# A nanobody against a ribonuclease P protein

The target is the ribonuclease P protein component from Candidatus Levybacteria bacterium RBG_16_35_6.

Target sequence: MLAKKNRLPAKASTRHFLIKIDASFFILKVGENKEKESRFSFVVSKNLDKRATARNRIKRQFRRFIEENCYRIRPGFDFLFKVKNQAIGKKTQEIHKQLENVLKKEGLINEKNSS

Starting nanobody, numbered sequentially along the chain: QVQLVESGGGLVQPGGSLRLSCAASGFTFGDYWMNWYRQVPGQGLEWVTSILLAGSAFYADSVKGRFTVSRDNPKSTVSLQMNSLKPEDTGVYYCMADHVYREDIKHWGQGTQVTVSS

Predicted starting complex, target first:
Amino acid sequence: MLAKKNRLPAKASTRHFLIKIDASFFILKVGENKEKESRFSFVVSKNLDKRATARNRIKRQFRRFIEENCYRIRPGFDFLFKVKNQAIGKKTQEIHKQLENVLKKEGLINEKNSS
Amino acid sequence: QVQLVESGGGLVQPGGSLRLSCAASGFTFGDYWMNWYRQVPGQGLEWVTSILLAGSAFYADSVKGRFTVSRDNPKSTVSLQMNSLKPEDTGVYYCMADHVYREDIKHWGQGTQVTVSS
């Protein structure tokens, strides 16, 4: 469960996004914030899948990555993930691999300690 | 030895253009976000622009649409194209490297003077 300080309010999610990254499983929007912590939001349209259980499952897959990796994601940014059709039914490992690769490419996530 | 060396500054008339360059050595360039700051005499440093590892960039409102930052990772260089220059752009421009893993690691250049005057 994401800490409250790391939750991006829906109202705030319509502002300040200066970078858009279009990946296979999602579109990521990133903007600087004036907070100490980074904030995260995950959007799954009913148009992708009308079943609430399927939408909630994929939101949990994305949220779990952030919960496990927040300590090494750059602070001070707002992140909005808009889930694409291609993510529906994918294994958590596949989703997490793409999340890490996209964030690493711009330097938004630090390397894990290897030992 | 870590070095950041800025170049390309000079005197230019209002409305003119300059291209600044910053050459980096002594560290792994691909691990750093690159930044431009400027200092107006008698004032503090002002952030101008930042460029992330793959080329996404942020700009201060005062320079959006006029300045373009770019980086060449193989050559370990960052550039700042400055168009439509105004007298308020006058200052010493500094290149700064900000480590993506170690937020306490920053490297600064010595600066290059930009003067916009008629």

Every structure and every effect on binding here is a computational prediction, not a measurement.

## CDR3 and CDR2 at target Arg74 and Leu18

The first design edits the binder's Asp98 to Tyr, in CDR3, which seems to hurt predicted binding. Asp98 forms a salt bridge with Arg74 in a target loop, whereas the Tyr variant has no reliable placement. Either the lost charge or the bulky ring could be responsible. The starting design remains the running best.

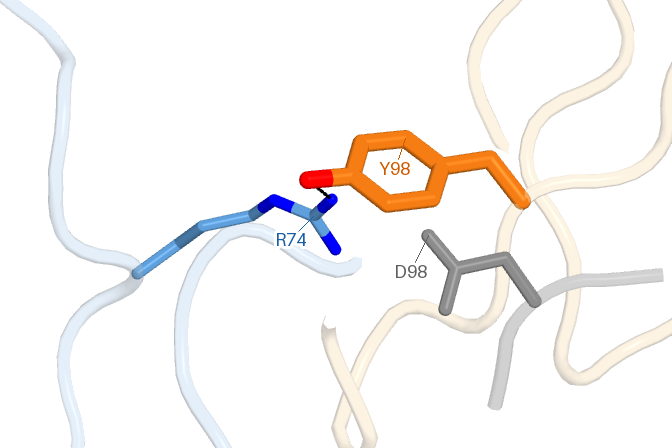
Asp98 to Tyr beside target Arg74, with the old side chain gray, the new one orange and target residues blue. The close-ups each come from a single predicted structure, whose polar contacts are dashed; the text counts only contacts that most of the models share.

The binder with Phe58 to Ser, in CDR2, is expected to bind more strongly than the running best. Phe58 lies across the target's strand residues Leu18, Ile19, Glu32 and Phe77. Ser touches only Leu18, while the binder's His99 gains a backbone hydrogen bond to target Arg74. Removing the ring may let the nanobody settle differently. Ser58 is carried forward.

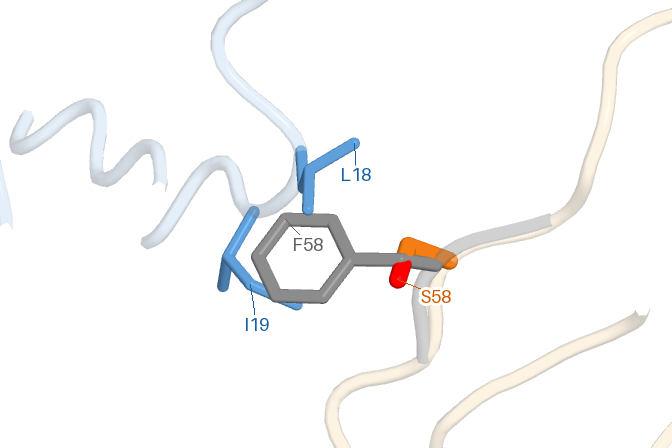
Phe58 to Ser near target Leu18 and Ile19, with the old binder laid onto the new pose.

With Ser58 back to Phe and CDR3's His99 to Asn, predicted association is disfavored relative to the running best. Phe adds target Ile19 to the Leu18 contact, and Asn99 keeps the backbone hydrogen bond to Arg74. The binder's Tyr101 reaches target Glu111, but its Glu103 leaves Pro75. The result agrees with the earlier preference for Ser over Phe, although Asn99 may contribute. Neither edit is kept.

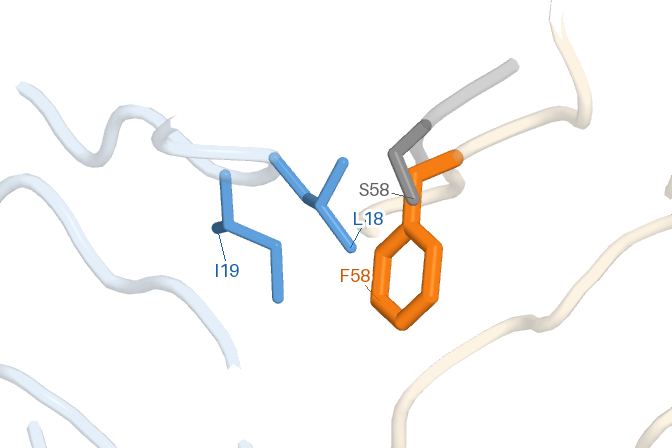
Ser58 to Phe beside target Leu18 and Ile19.

The computed outcome of Leu52 to Arg, Ser58 to Leu and His99 to Trp is a large loss of binding. CDR2's Leu52 normally rests against target Ile19 and Glu106, Ser58 against Leu18, and His99 by Arg74. The variant cannot be placed with confidence. Three larger side chains may crowd the interface, but their effects cannot be separated, and all are dropped.

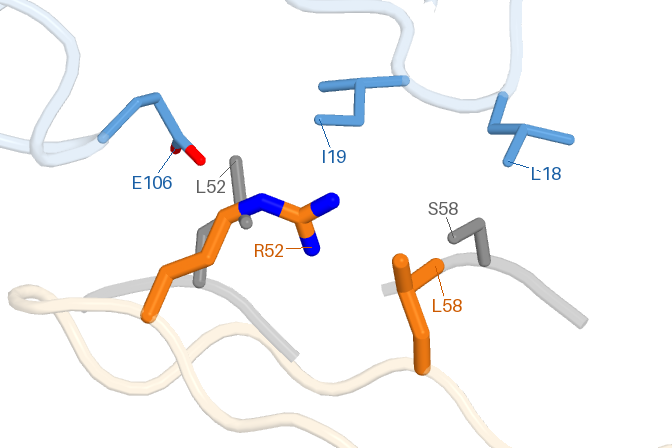
Leu52 to Arg and Ser58 to Leu near target Leu18, Ile19 and Glu106.

Asp98 to Glu seems to matter little for predicted binding. Both acids form the salt bridge with target Arg74, so the site apparently accommodates an extra methylene. The running best keeps Asp.

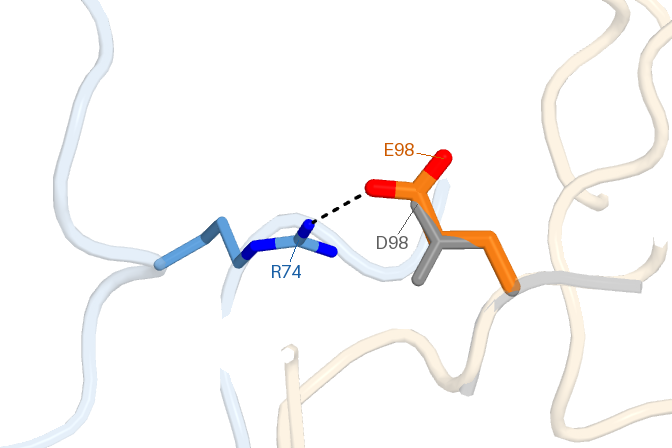
Asp98 to Glu beside target Arg74.

## CDR2 along the target's helix and strands

The Leu53 to Phe variant is expected to bind far more weakly than the running best. This CDR2 leucine sits against target Glu106 and Gly107, where a helix gives way to a loop. With Phe, no dependable pose emerges. A rigid ring may fit poorly so close to the target's backbone, and Leu stays.

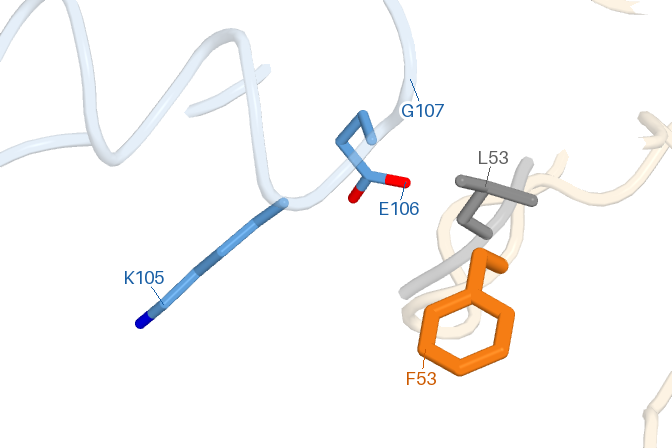
Leu53 to Phe near target Lys105, Glu106 and Gly107, with the variant laid onto the earlier pose.

For the binder carrying Ala54 to Lys, modelled association is strongly disfavored. Ala54 nestles against the target's helical Lys105 and Glu106, and its backbone hydrogen-bonds to Glu106. The variant's position is uncertain. Although Lys could in principle pair with Glu106, it may be too long here or be repelled by Lys105. Ala stays.

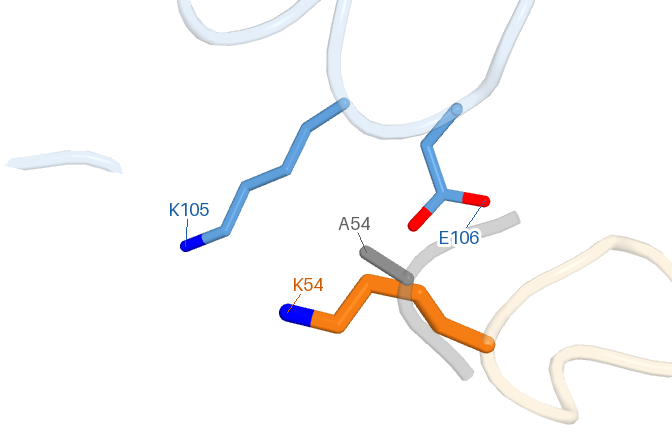
Ala54 to Lys beside target Lys105 and Glu106.

The predicted outcome of Ser58 to Arg with CDR3's Glu103 to Gln is no real change in binding. Arg58 extends beyond target Leu18 to Ile19 and makes a salt bridge with Glu32. Gln103 still lies against Arg74 and Pro75 but gives up the salt bridge to Arg74. The changes may offset each other, or each may matter little. Neither is carried forward.

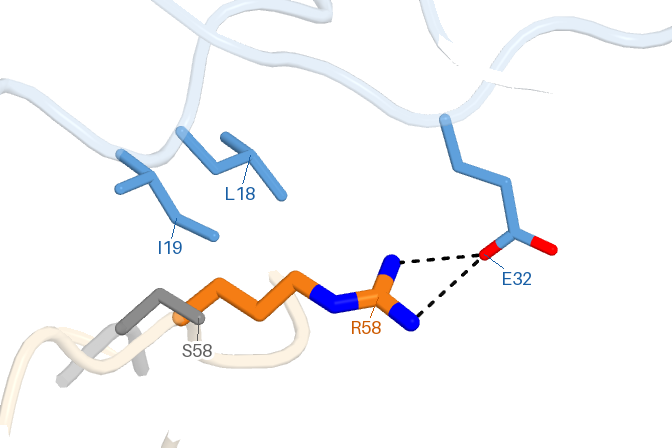
Ser58 to Arg beside target Leu18, Ile19 and Glu32.

## CDR3 along the target's loops

Asp98 to Gly with Tyr101 to Gln seems to help predicted binding. Gly98 has no lasting target contact, so its salt bridge to Arg74 is gone. Gln101 keeps the tyrosine's contact with target Asn110 and adds a hydrogen bond to it. Elsewhere, the binder's His99 loses its bond to Arg74, and Glu103 leaves Pro75.

An amide partner for Asn110 or a more flexible CDR3 could explain the gain. The Asp98 salt bridge is evidently dispensable in this setting, which makes bulk the likelier problem with Tyr98. Both edits enter the running best.

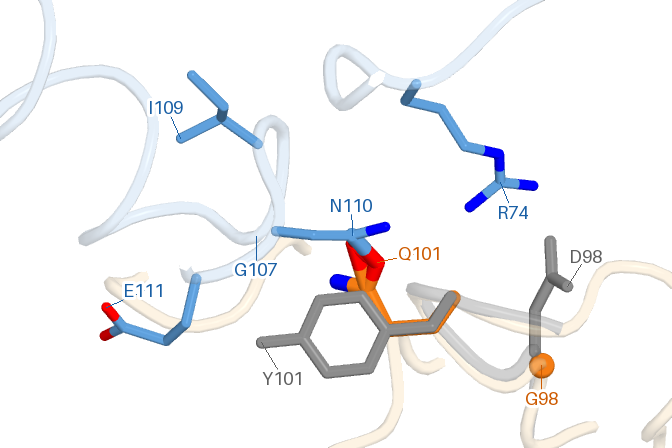
Tyr101 to Gln and Asp98 to Gly near target Arg74, Gly107, Asn110 and Glu111.

## The binder's loops around target Glu106

A design with Trp33 to Thr, Leu53 to Phe and Glu103 to Pro is expected to bind much more weakly. Trp33, in CDR1, lies against target Arg74, Phe77 and Leu108 and hydrogen-bonds to the backbone of Glu106. Leu53's backbone also bonds to Glu106, and Glu103 pairs with Arg74. No trustworthy pose remains. Phe53 is very unfavorable alone, so this says little about the other edits, and none is kept.

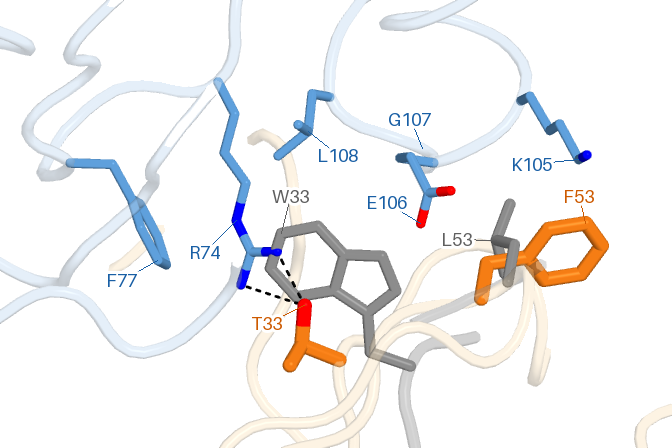
Trp33 to Thr and Leu53 to Phe near target Arg74, Phe77, Glu106 and Leu108.

With Leu52 to Ile and Leu53 to Phe, computed association is heavily disfavored. The leucines together cover target Ile19, Glu106 and Gly107, while the variant has no well-defined position. Ile52 does not rescue Phe53, and its own effect is unknown. Both leucines stay.

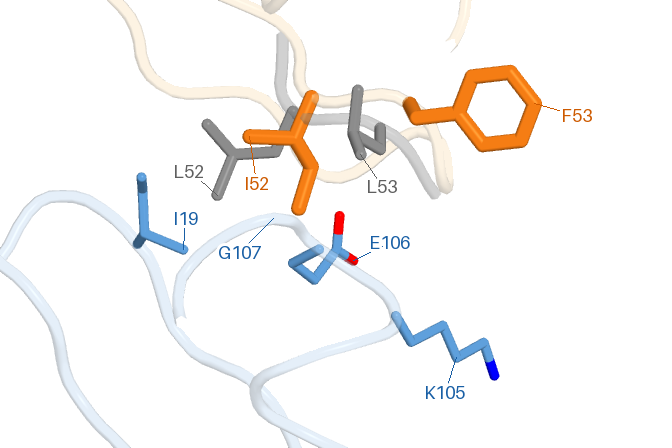
Leu52 to Ile and Leu53 to Phe near target Ile19, Glu106 and Gly107, with the variant laid onto the earlier pose.

The modelled outcome of Ala54 to Lys with Ser56 to Lys is a large loss of binding. Ala54's backbone and CDR2's Ser56 both hydrogen-bond to target Glu106, and the double lysine variant cannot be located reliably. Lys54 alone could account for this, but extra positive charge near Glu106 offers no remedy. The pair is dropped.

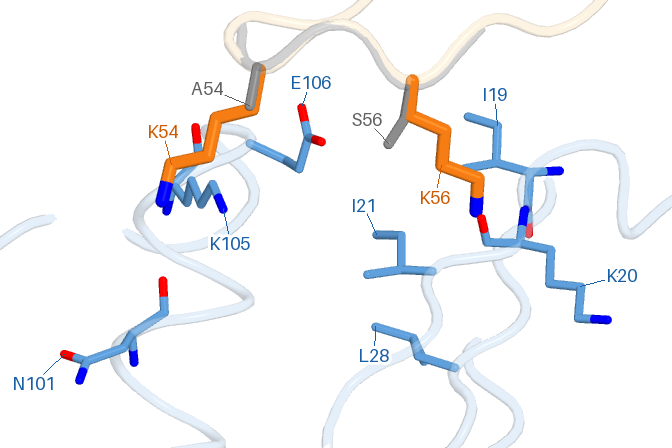
Ser56 to Lys and Ala54 to Lys near target Ile19, Lys105 and Glu106, with the variant laid onto the earlier pose.

Leu53 to His with Tyr59 to Glu seems to hurt predicted binding badly. Leu53 contacts target Glu106 and Gly107, whereas CDR2's Tyr59 has no persistent partner on the target. The new pose is unresolved. Like Phe, His may be an awkward ring at position 53, though Glu59 could also disturb the binder. Neither is kept.

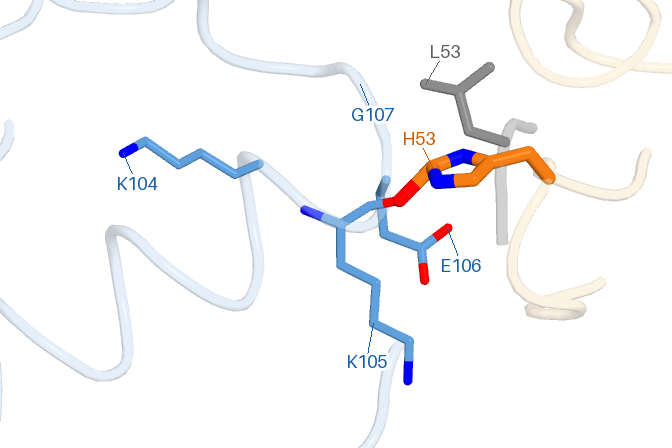
Leu53 to His beside target Lys104, Lys105, Glu106 and Gly107.

The variant with Ala54 to Pro, Gln101 to Asn and Glu103 to Ile is expected to show far weaker binding. The original residues bond to target Glu106, Asn110 and Arg74, respectively, and their replacements yield no credible pose. Pro lacks a backbone NH to donate, Asn has less reach than Gln, and Ile cannot form a salt bridge. Any of these could contribute, and the running best stands.

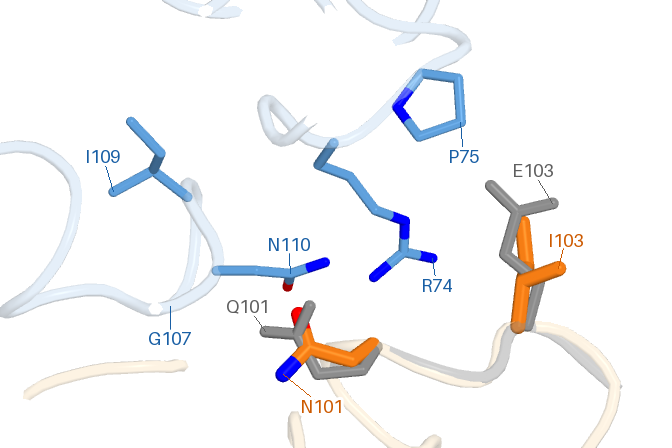
Glu103 to Ile and Gln101 to Asn near target Arg74, Pro75 and Asn110, with the variant laid onto the earlier pose.

For the binder carrying Trp33 to Arg and Ser56 to Phe, predicted association is strongly disfavored. Both original side chains hydrogen-bond to target Glu106, and the variant's placement is too uncertain to read. Arg33 would bring positive charge beside target Arg74, while Phe56 trades a small hydroxyl group for a bulky ring. Both are plausible costs, and both edits are dropped.

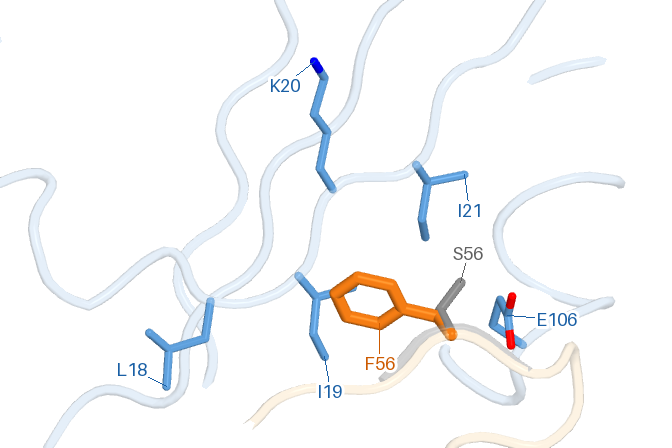
Ser56 to Phe near target Ile19, Ile21 and Glu106, with the variant laid onto the earlier pose.

The computed outcome of Trp33 to Phe with Ser58 to Asn is a steep loss of binding. Phe stays aromatic but lacks the indole NH that bonds to the backbone of target Glu106. Asn puts an amide where Ser58 now touches target Leu18 and Ile19. With no secure pose, the missing indole is only a possible cause. The running best is unchanged.

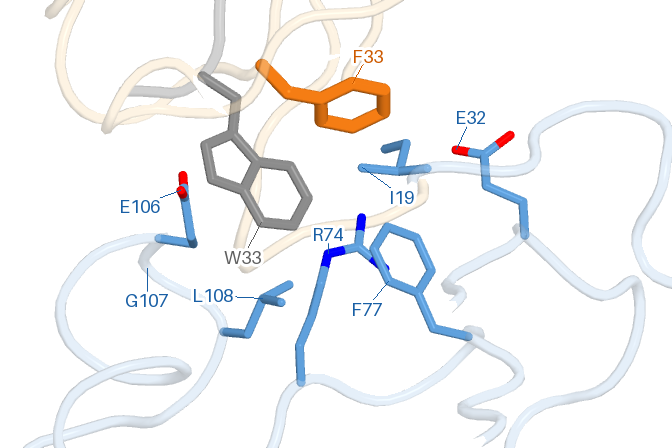
Trp33 to Phe near target Arg74, Phe77, Glu106 and Leu108.

## The binder's loops around target Phe77

Ser58 to Leu, Tyr59 to Ile and Glu103 to Arg together seem to help predicted binding greatly. Position 58 shifts from target Leu18 and Ile19 to Ile19 and Phe77, a hydrophobic patch that plausibly suits Leu. Ile59 only grazes Leu18. Arg103 lies against target Pro75 and Arg74, replacing a salt bridge with neighboring positive charges, so charge pairing does not explain the gain.

The binder's Leu52 also moves from target Ile19 to Leu108, and Ser56 gains Ile19. Its Trp47 leaves Leu18, and Val100 loses a backbone hydrogen bond to Arg74. No single edit can be credited, particularly as Leu58 also appears in the unfavorable design with Arg52 and Trp99. All three are carried forward.

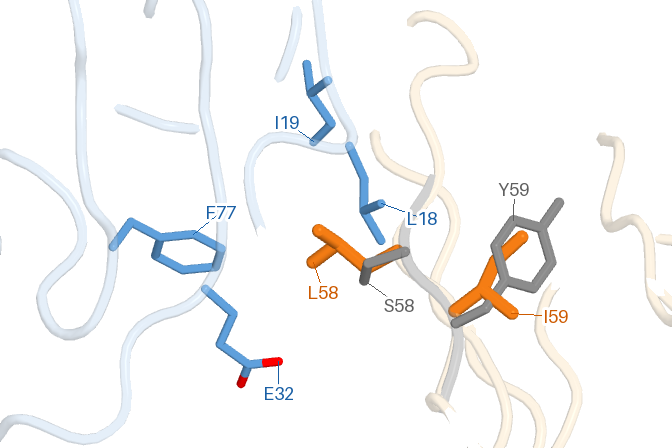
Ser58 to Leu and Tyr59 to Ile near target Leu18, Ile19 and Phe77, with the old binder laid onto the new pose.

The design with Trp33 to Phe, Leu58 to Phe and Gln101 to Phe is expected to bind far more weakly than the running best. Phe33 keeps target Arg74, Phe77 and Gly107 but loses Leu108 and the hydrogen bond to Glu106. Phe58 spreads onto Leu18, Val30, Gly31 and Glu32. Phe101 touches only Asn110, where Gln also reaches Glu111 and Ser114.

The binder's Leu52 regains target Ile19, but Leu53 and Ser56 lose backbone hydrogen bonds to Glu106, and Val100 leaves Gly107. Broader contact on the strands apparently cannot make up for the looser hold around Glu106. The edits are dropped.

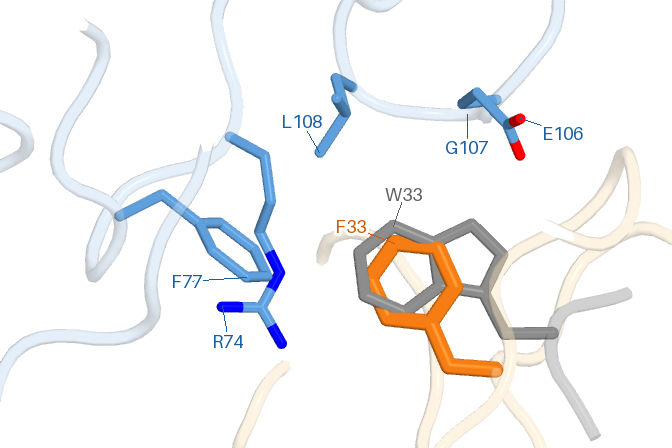
Trp33 to Phe among target Arg74, Phe77, Glu106, Gly107 and Leu108.

## What this target wants from a binder

The best design overall carries Phe58 to Leu, Tyr59 to Ile, Asp98 to Gly, Tyr101 to Gln and Glu103 to Arg. Its modelled interface is confident, and it is predicted to bind far better than the starting nanobody.

Final sequence: QVQLVESGGGLVQPGGSLRLSCAASGFTFGDYWMNWYRQVPGQGLEWVTSILLAGSALIADSVKGRFTVSRDNPKSTVSLQMNSLKPEDTGVYYCMAGHVQRRDIKHWGQGTQVTVSS

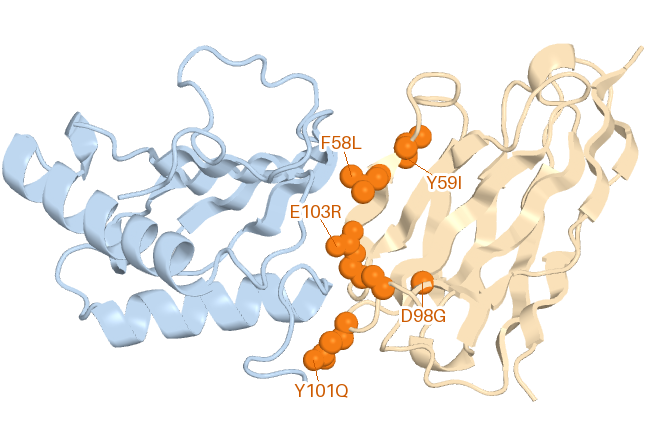
The whole final complex, with the target pale blue, the binder pale orange and side chains that differ from the start as orange spheres.

The predictions favor a close fit around target Glu106, with hydrogen bonds from the binder's Trp33, Leu53, Ala54 and Ser56. They most directly support Leu over Phe at 53 and small Ala over Lys at 54. Trp33, which also covers target Arg74, Phe77, Gly107 and Leu108, looks worth keeping, as do Leu52 and the small, polar Ser56, although these are only ever edited in combination.

The flanks allow more variety. Binder position 58 does better with Ser than Phe, and the best combination places Leu against target Ile19 and Phe77, with Ile at 59. In CDR3, that combination has Gly at 98, polar Gln101 along target Asn110, Glu111 and Ser114, and Arg103 against Arg74 and Pro75. It needs no salt bridge to Arg74.

The predictions argue against rings at binder positions 53 and 98, lysine at 54, and adding contact area at the expense of the hydrogen bonds around target Glu106.